The target was the PAAR motif protein from Photorhabdus.

Target sequence: MSKAVILLGDTTDHGGKVITAIDDYTHKGIPIAGKGDLVECPQCKGVFPIIQGADSLKYKGKSIALEGMQTACGAKLIASQHKFTLAS

Starting minibinder sequence: GDDFEFDAEIFRDAFEILLRRSRRAARAYLRWLRRYQRRKRRRPGAMSPEKMRELDELVAEIERALAQ

A model of the two together, with the target as the first chain:
């Protein structure tokens, strides 16, 4: 089973949006998000860090975020692309 | 994987970024963090004593930063 990598601008099941990512690590020119990157959440009325990441892929020590992983407010990340995936 | 564990460094970094953008956003984050703290304290074994202390210290640190 594989899960897609999360990018800057990807959404959540709370209607939120990923607003920070790893500037120099991209997929087709869009920065890839990792554990600790921020998600704006309209449902929870705030901004919250991504609190999970893949141990199998790190960039400069930062674990990469995958579809279905959570933010601190409990939202689950939704990937906009499914070409770059990791086994889970 | 799916297991969440409190990481004070990640939560502190989030606060610092939010404070640079807006004190209102940083205060909203503190309100949420206080609710998170209460939830973890009420559930025995939800968080190790060391992690609970780290969370308590982080909340106090943020409270002081916003009290200025």
């Amino acid at each position: 089973m594989s899960k897609a990598v999360i990018l800057l601008g990807d959404t959540t099941d709370h209607g939120g949006k990923v607003i920070t990512a790893i500037d120099d690590y991209t997929h087709k020119g869009i920065p890839i998000a990792g554990k600790g990157d921020l998600v704006e959440c309209p449902q929870c009325k705030g901004v919250f860090p991504i609190i999970q990441g893949a141990d199998s892929l790190k960039y400069k020590g930062k674990s990469i975020a995958l579809e279905g992983m959570q933010t601190a407010c409990g939202a689950k990340l939704i990937a906009s692309q499914h070409k770059f995936t990791l086994a889970s | 994987g799916d297991d969440f564990e409190f990481d004070a460094e990640i939560f502190r970094d989030a606060f610092e970024i939010l404070l640079r953008r807006s004190r209102r956003a940083a205060r909203a984050y503190l309100r949420w963090l206080r609710r998170y703290q209460r939830r973890k304290r009420r559930r025995p074994g939800a968080m190790s004593p060391e992690k609970m202390r780290e969370l308590d210290e982080l909340v106090a640190e943020i409270e002081r930063a916003l009290a200025q």

Every structure and outcome here came from computational prediction, with nothing measured in an assay.

## Design 1: positions 3 and 18

The binder was mutated from D to S at position 3 and L to R at position 18, and predicted affinity fell. Its loop residue D3 had only grazed target Q52, while L18, in helix 1, had rested against target V47. The variant could not be placed reliably on the target. A charge beside valine plausibly spoiled a hydrophobic contact, though neither mutation was tested alone.

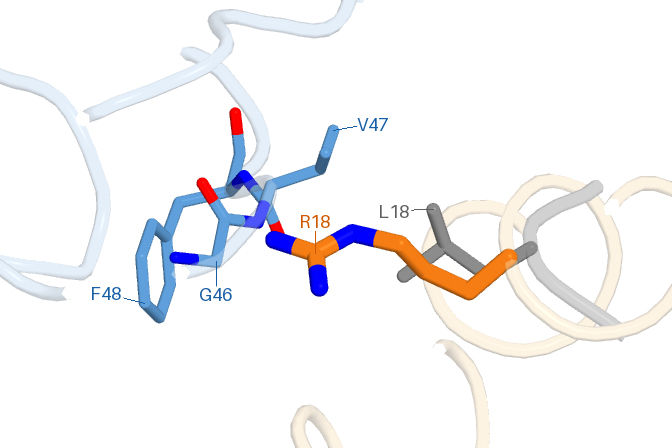
L to R at position 18, overlaid on the earlier pose near target G46, V47 and F48, with the old side chain gray, the new one orange and target residues blue. The close-ups each come from a single predicted structure, whose polar contacts are dashed; the description keeps to bonds found in a majority of the models.

## Design 2: positions 4 and 18

Combining F to W at position 4 with L to F at position 18 ranked worse than the start. Binder F4 had lain against target I51, and binder L18 against target V47. Both replacements were hydrophobic but larger, so crowding was possible, although there was no dependable pose to show it.

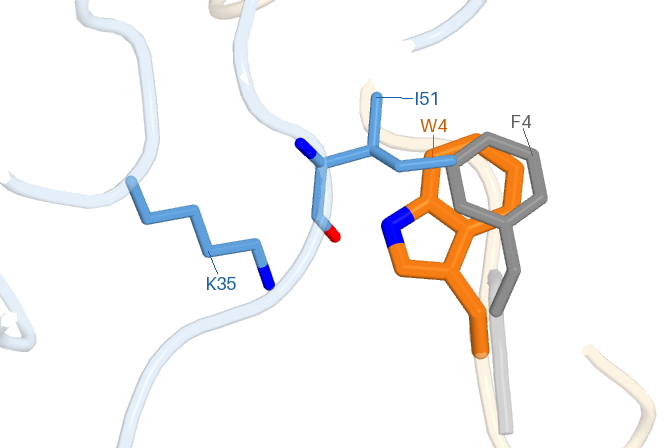
F to W at position 4, overlaid on the earlier pose near target K35 and I51.

## Design 3: positions 10 and 29

Changing I to R at position 10 and Y to P at position 29 was expected to reduce affinity. Binder I10 had covered target K35, G36 and P49, while binder Y29 had brushed target V47 and P49. The new placement was uncertain. Arginine may have been repelled by target K35, or proline, which lacks a backbone amide hydrogen, may have disrupted helix 2.

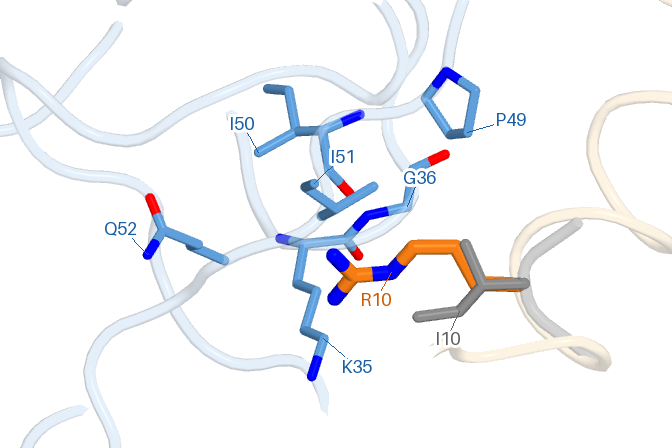
I to R at position 10, overlaid on the earlier pose near target K35, G36 and P49.

## Design 4: position 2

With D to Y at position 2, the design ranked worse than the start. The binder's loop residue D2 had made a backbone hydrogen bond to target Q52, and the variant had no trustworthy pose. Such a bond need not depend on the side chain, so the contacts left this result unexplained.

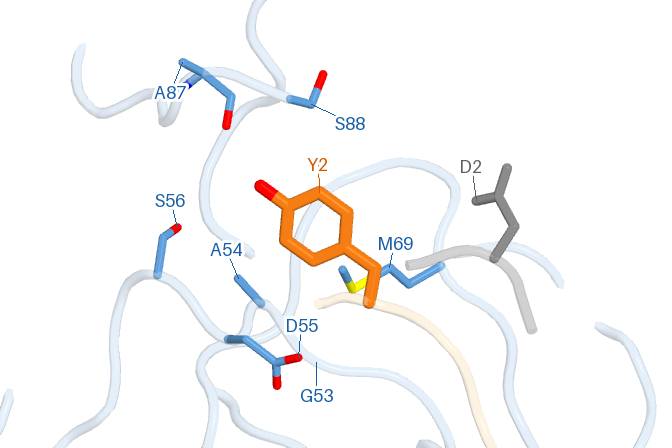
D to Y at position 2, overlaid on the earlier pose near target G53, A54, D55 and S56.

## Design 5: position 29

After Y to F at position 29, predicted affinity rose, making this the best design so far. Like tyrosine, phenylalanine only skimmed target V47 and P49. Elsewhere, binder F4 gained packing against target Q70, and binder F11 against target P49. Removing the hydroxyl from helix 2 may have let the binder settle more snugly onto this nonpolar surface.

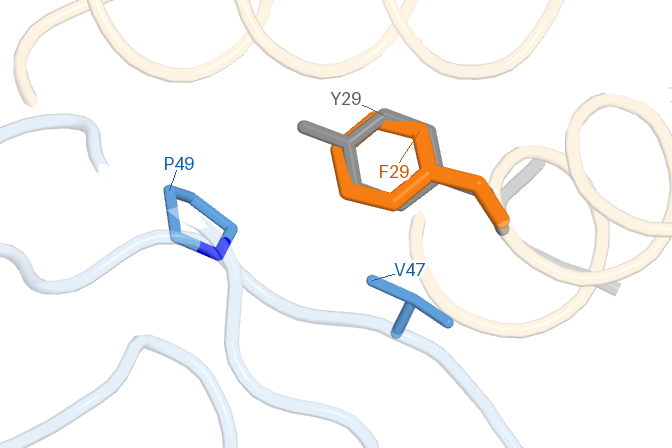
Y to F at position 29, with target V47 and P49.

## Design 6: positions 7 and 10

With F29 carried forward, D to G at position 7 and I to A at position 10 ranked far worse. Binder D7 had just reached target K35, whereas binder I10 had packed against target K35, G36 and P49. No reliable pose emerged. Alanine was probably too small to cover that patch, but glycine could also have loosened the loop.

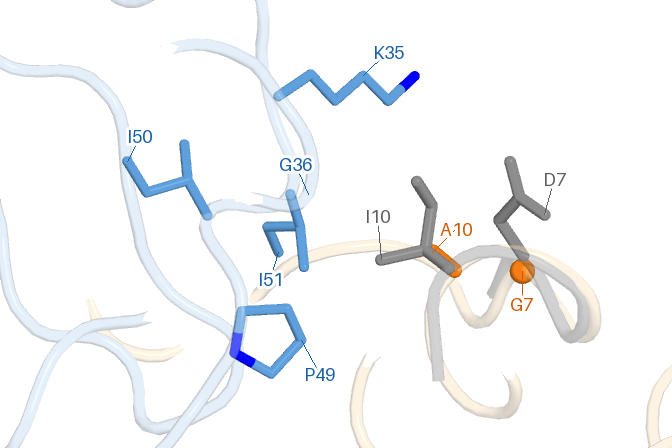
I to A at position 10 and D to G at position 7, overlaid on the earlier pose near target K35, G36 and P49.

## Design 7: positions 10 and 17

Pairing I to D at position 10 with I to W at position 17 made predicted affinity fall sharply. These helix 1 isoleucines had contacted the target's K35, G36 and P49 patch and its L38, respectively. Their replacements could not be positioned with confidence. Burying a carboxylate is costly and may have hurt here, as might tryptophan's bulk.

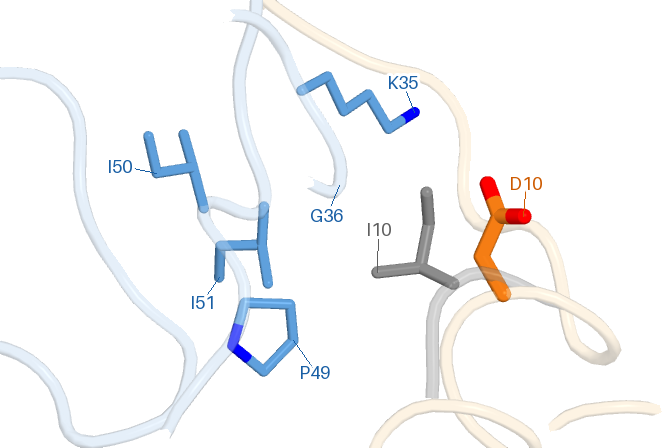
I to D at position 10, with target K35, G36 and P49.

## Design 8: positions 14 and 17

The mutations A to Q at position 14 and I to V at position 17 were expected to reduce affinity greatly. Binder A14 had sat against target P49, and binder I17 against target L38; the new contacts were uncertain. Glutamine may have been too long and polar for a space occupied by a methyl group, while valine may have shortened the reach to target L38.

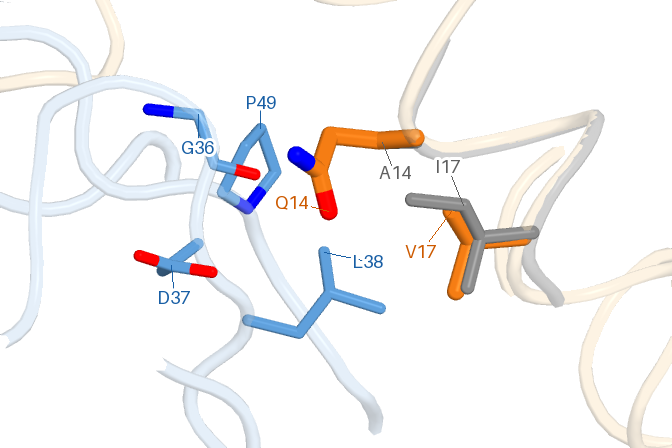
A to Q at position 14 and I to V at position 17, overlaid on the earlier pose near target L38 and P49.

## Design 9: positions 4 and 14

A design with F to N at position 4 and A to I at position 14 ranked far worse. In the best design so far, binder F4 lay against target Q52 and Q70, and binder A14 against target P49. The variant lacked a convincing pose. Losing the aromatic ring, pushing a branched side chain against the proline, or both could have been responsible.

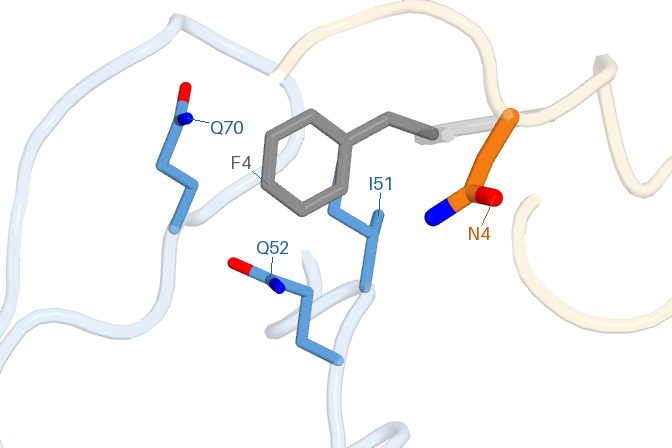
F to N at position 4, overlaid on the earlier pose near target I51, Q52 and Q70.

## Design 10: position 4

With only F to M at position 4, predicted affinity fell steeply. The ring had packed against target Q52 and Q70, and methionine's contacts could not be established. Because methionine is also hydrophobic, this single mutation suggested that phenylalanine's flat, rigid shape mattered. The earlier tryptophan design hinted that ring size counted too.

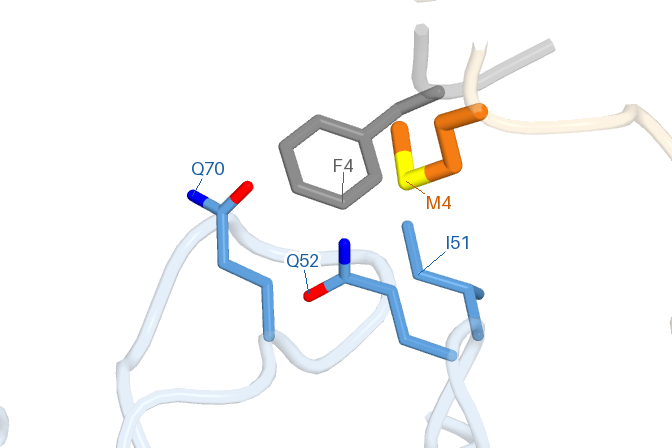
F to M at position 4, with target I51, Q52 and Q70.

## Design 11: positions 7 and 28

Introducing D to E at position 7 and A to R at position 28 was expected to enhance affinity greatly, and both were carried forward. Where binder D7 had scarcely met target K35, E7 formed a salt bridge, probably helped by its extra methylene. In helix 2, A28 had made no consistent contact, while R28 lightly touched target K45 and G46. Binder F4 meanwhile lost its packing against target Q52 and Q70. The salt bridge offered a plausible explanation, but the two mutations' contributions were not separated.

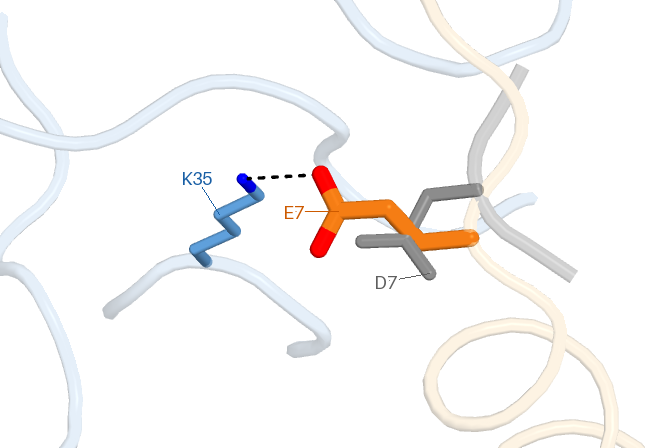
D to E at position 7, with target K35.

## Design 12: positions 17 and 30

Adding I to Y at position 17 and L to H at position 30 gave a design that ranked better and became the best design so far. Binder Y17 kept the contact with target L38 and extended to target T20, although binder L18 lost a contact with target L38. Binder position 30 had no steady contact before or after. Tyrosine's longer reach may have helped, though an indirect effect of histidine remained possible.

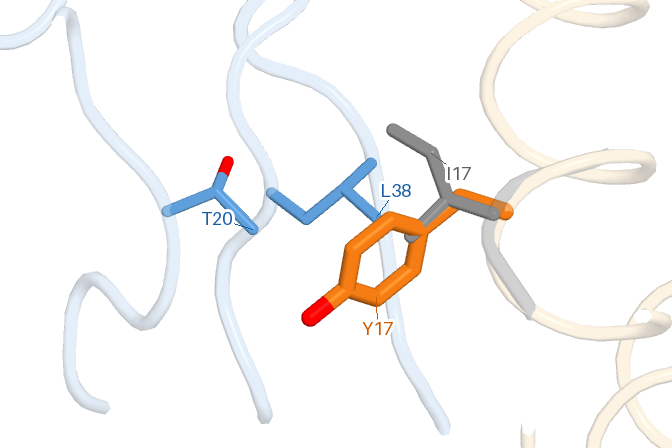
I to Y at position 17, with target T20 and L38.

## Design 13: positions 10 and 17

When I to V at position 10 accompanied Y to I at position 17, predicted affinity fell. Binder V10 held onto target P49 but lost target K35 and G36. Binder I17 retained target L38 but no longer reached target T20. Each smaller side chain covered less of the target, so either could have contributed.

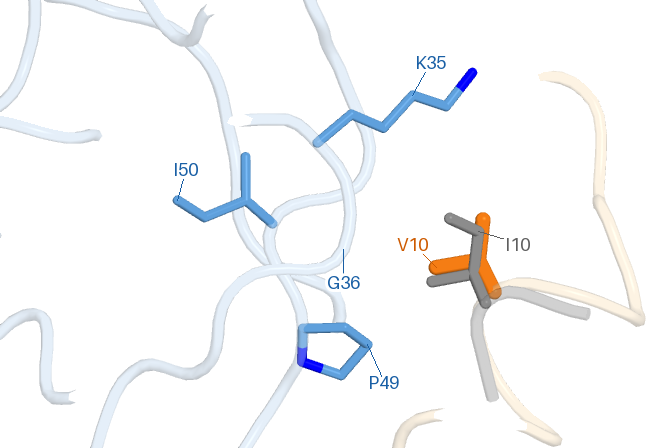
I to V at position 10, with target K35, G36 and P49.

## Design 14: position 28

The single mutation R to Y at position 28 ranked worse. In the best design so far, binder R28 packed against target K45, which tyrosine only grazed. Arginine and lysine are both positive, so their contact probably relied on long, flexible side chains lying alongside each other, something a rigid ring might do less well.

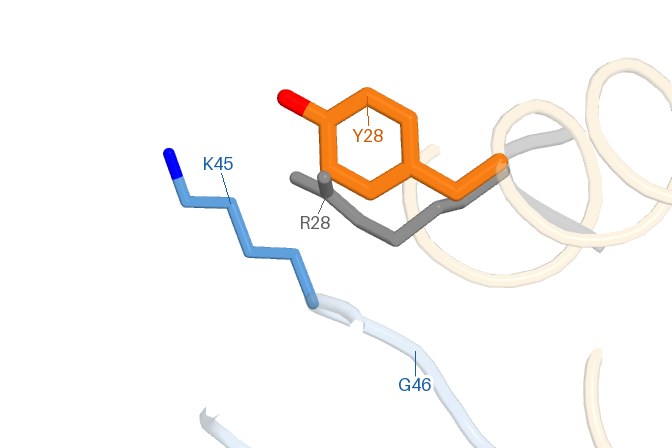
R to Y at position 28, with target K45 and G46.

## Design 15: positions 1 and 28

Together, G to N at position 1 and R to K at position 28 left predicted affinity about the same, and neither was kept. Binder G1 had brushed target A72 and G74, whereas N1 made a hydrogen bond to target Q70. Binder K28 met target K45 more faintly than arginine had. A gain and a loss may have cancelled, or neither may have mattered much.

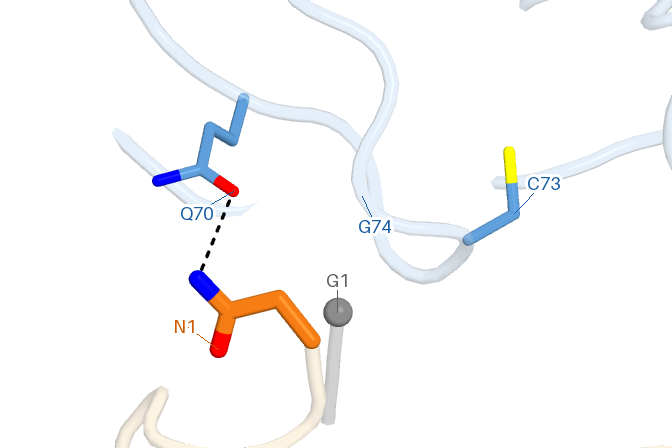
G to N at position 1, with target Q70, C73 and G74.

## Design 16: position 10

Mutating I to M at position 10 was expected to reduce affinity substantially. Yet binder M10 still packed against target K35, G36 and P49 and added target I51, while binder Y17 gained target I19. The contacts therefore did not explain the result. Isoleucine's compact, branched shape may have fitted better than a flexible chain, a reminder that touching more residues need not improve a prediction.

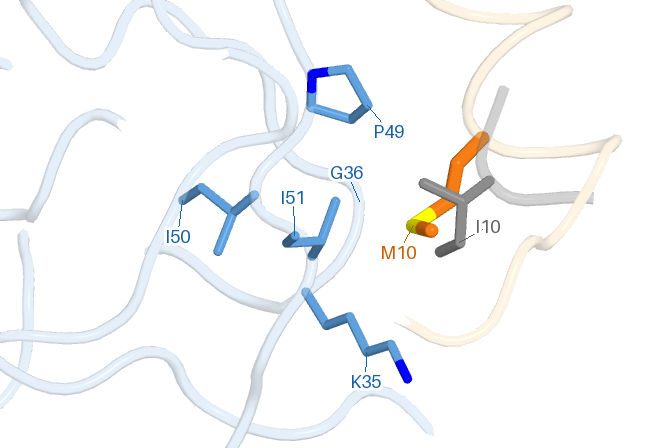
I to M at position 10, with target K35, G36, P49 and I51.

## The best design overall

Design 12 was the best overall and ranked far better than the start, with a confidently predicted interface. It carried D to E at position 7, I to Y at position 17, A to R at position 28, Y to F at position 29 and L to H at position 30.

Final sequence: GDDFEFEAEIFRDAFEYLLRRSRRAARRFHRWLRRYQRRKRRRPGAMSPEKMRELDELVAEIERALAQ

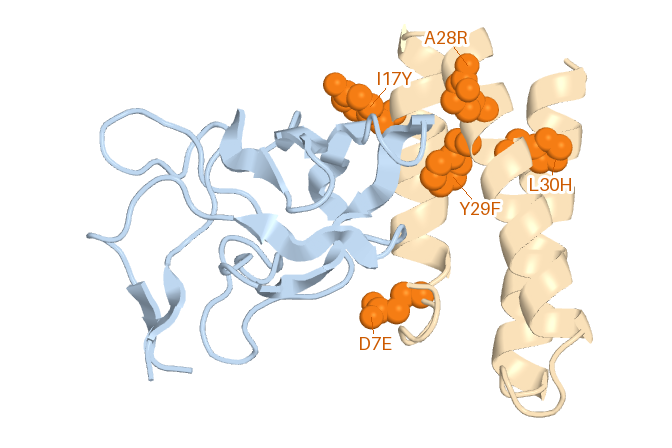
The whole final complex, with the target pale blue, the binder pale orange and side chains that differ from the start as orange spheres.

## What the predictions favored

The predictions favored a closely fitted hydrophobic face over the target's V47 to I51 stretch and nearby A72. From binder helix 1, I10 covered target K35, G36 and P49; F11 met target P49, I51 and A72; a small A14 sat against target P49; and L18 met target V47. The binder's loop placed F4 against target I51 and A72, and its helix 2 placed W32 against target F48 and A72. Binder F11 and W32 were never varied, so their importance rested on contacts alone.

Around this core, the favored binder had an acidic E7 long enough to reach target K35, an aromatic Y17 spanning target T20 and L38, a long R28 beside target K45, and phenylalanine rather than tyrosine at position 29.

Single mutations argued against methionine at binder positions 4 and 10 and tyrosine at positions 2 and 28. Paired mutations argued more tentatively against charged or smaller residues at 10, larger ones at 14, arginine or phenylalanine at 18, tryptophan or asparagine at 4, and proline at 29. At the core, the predictions favored matching the target's shape as well as its hydrophobicity.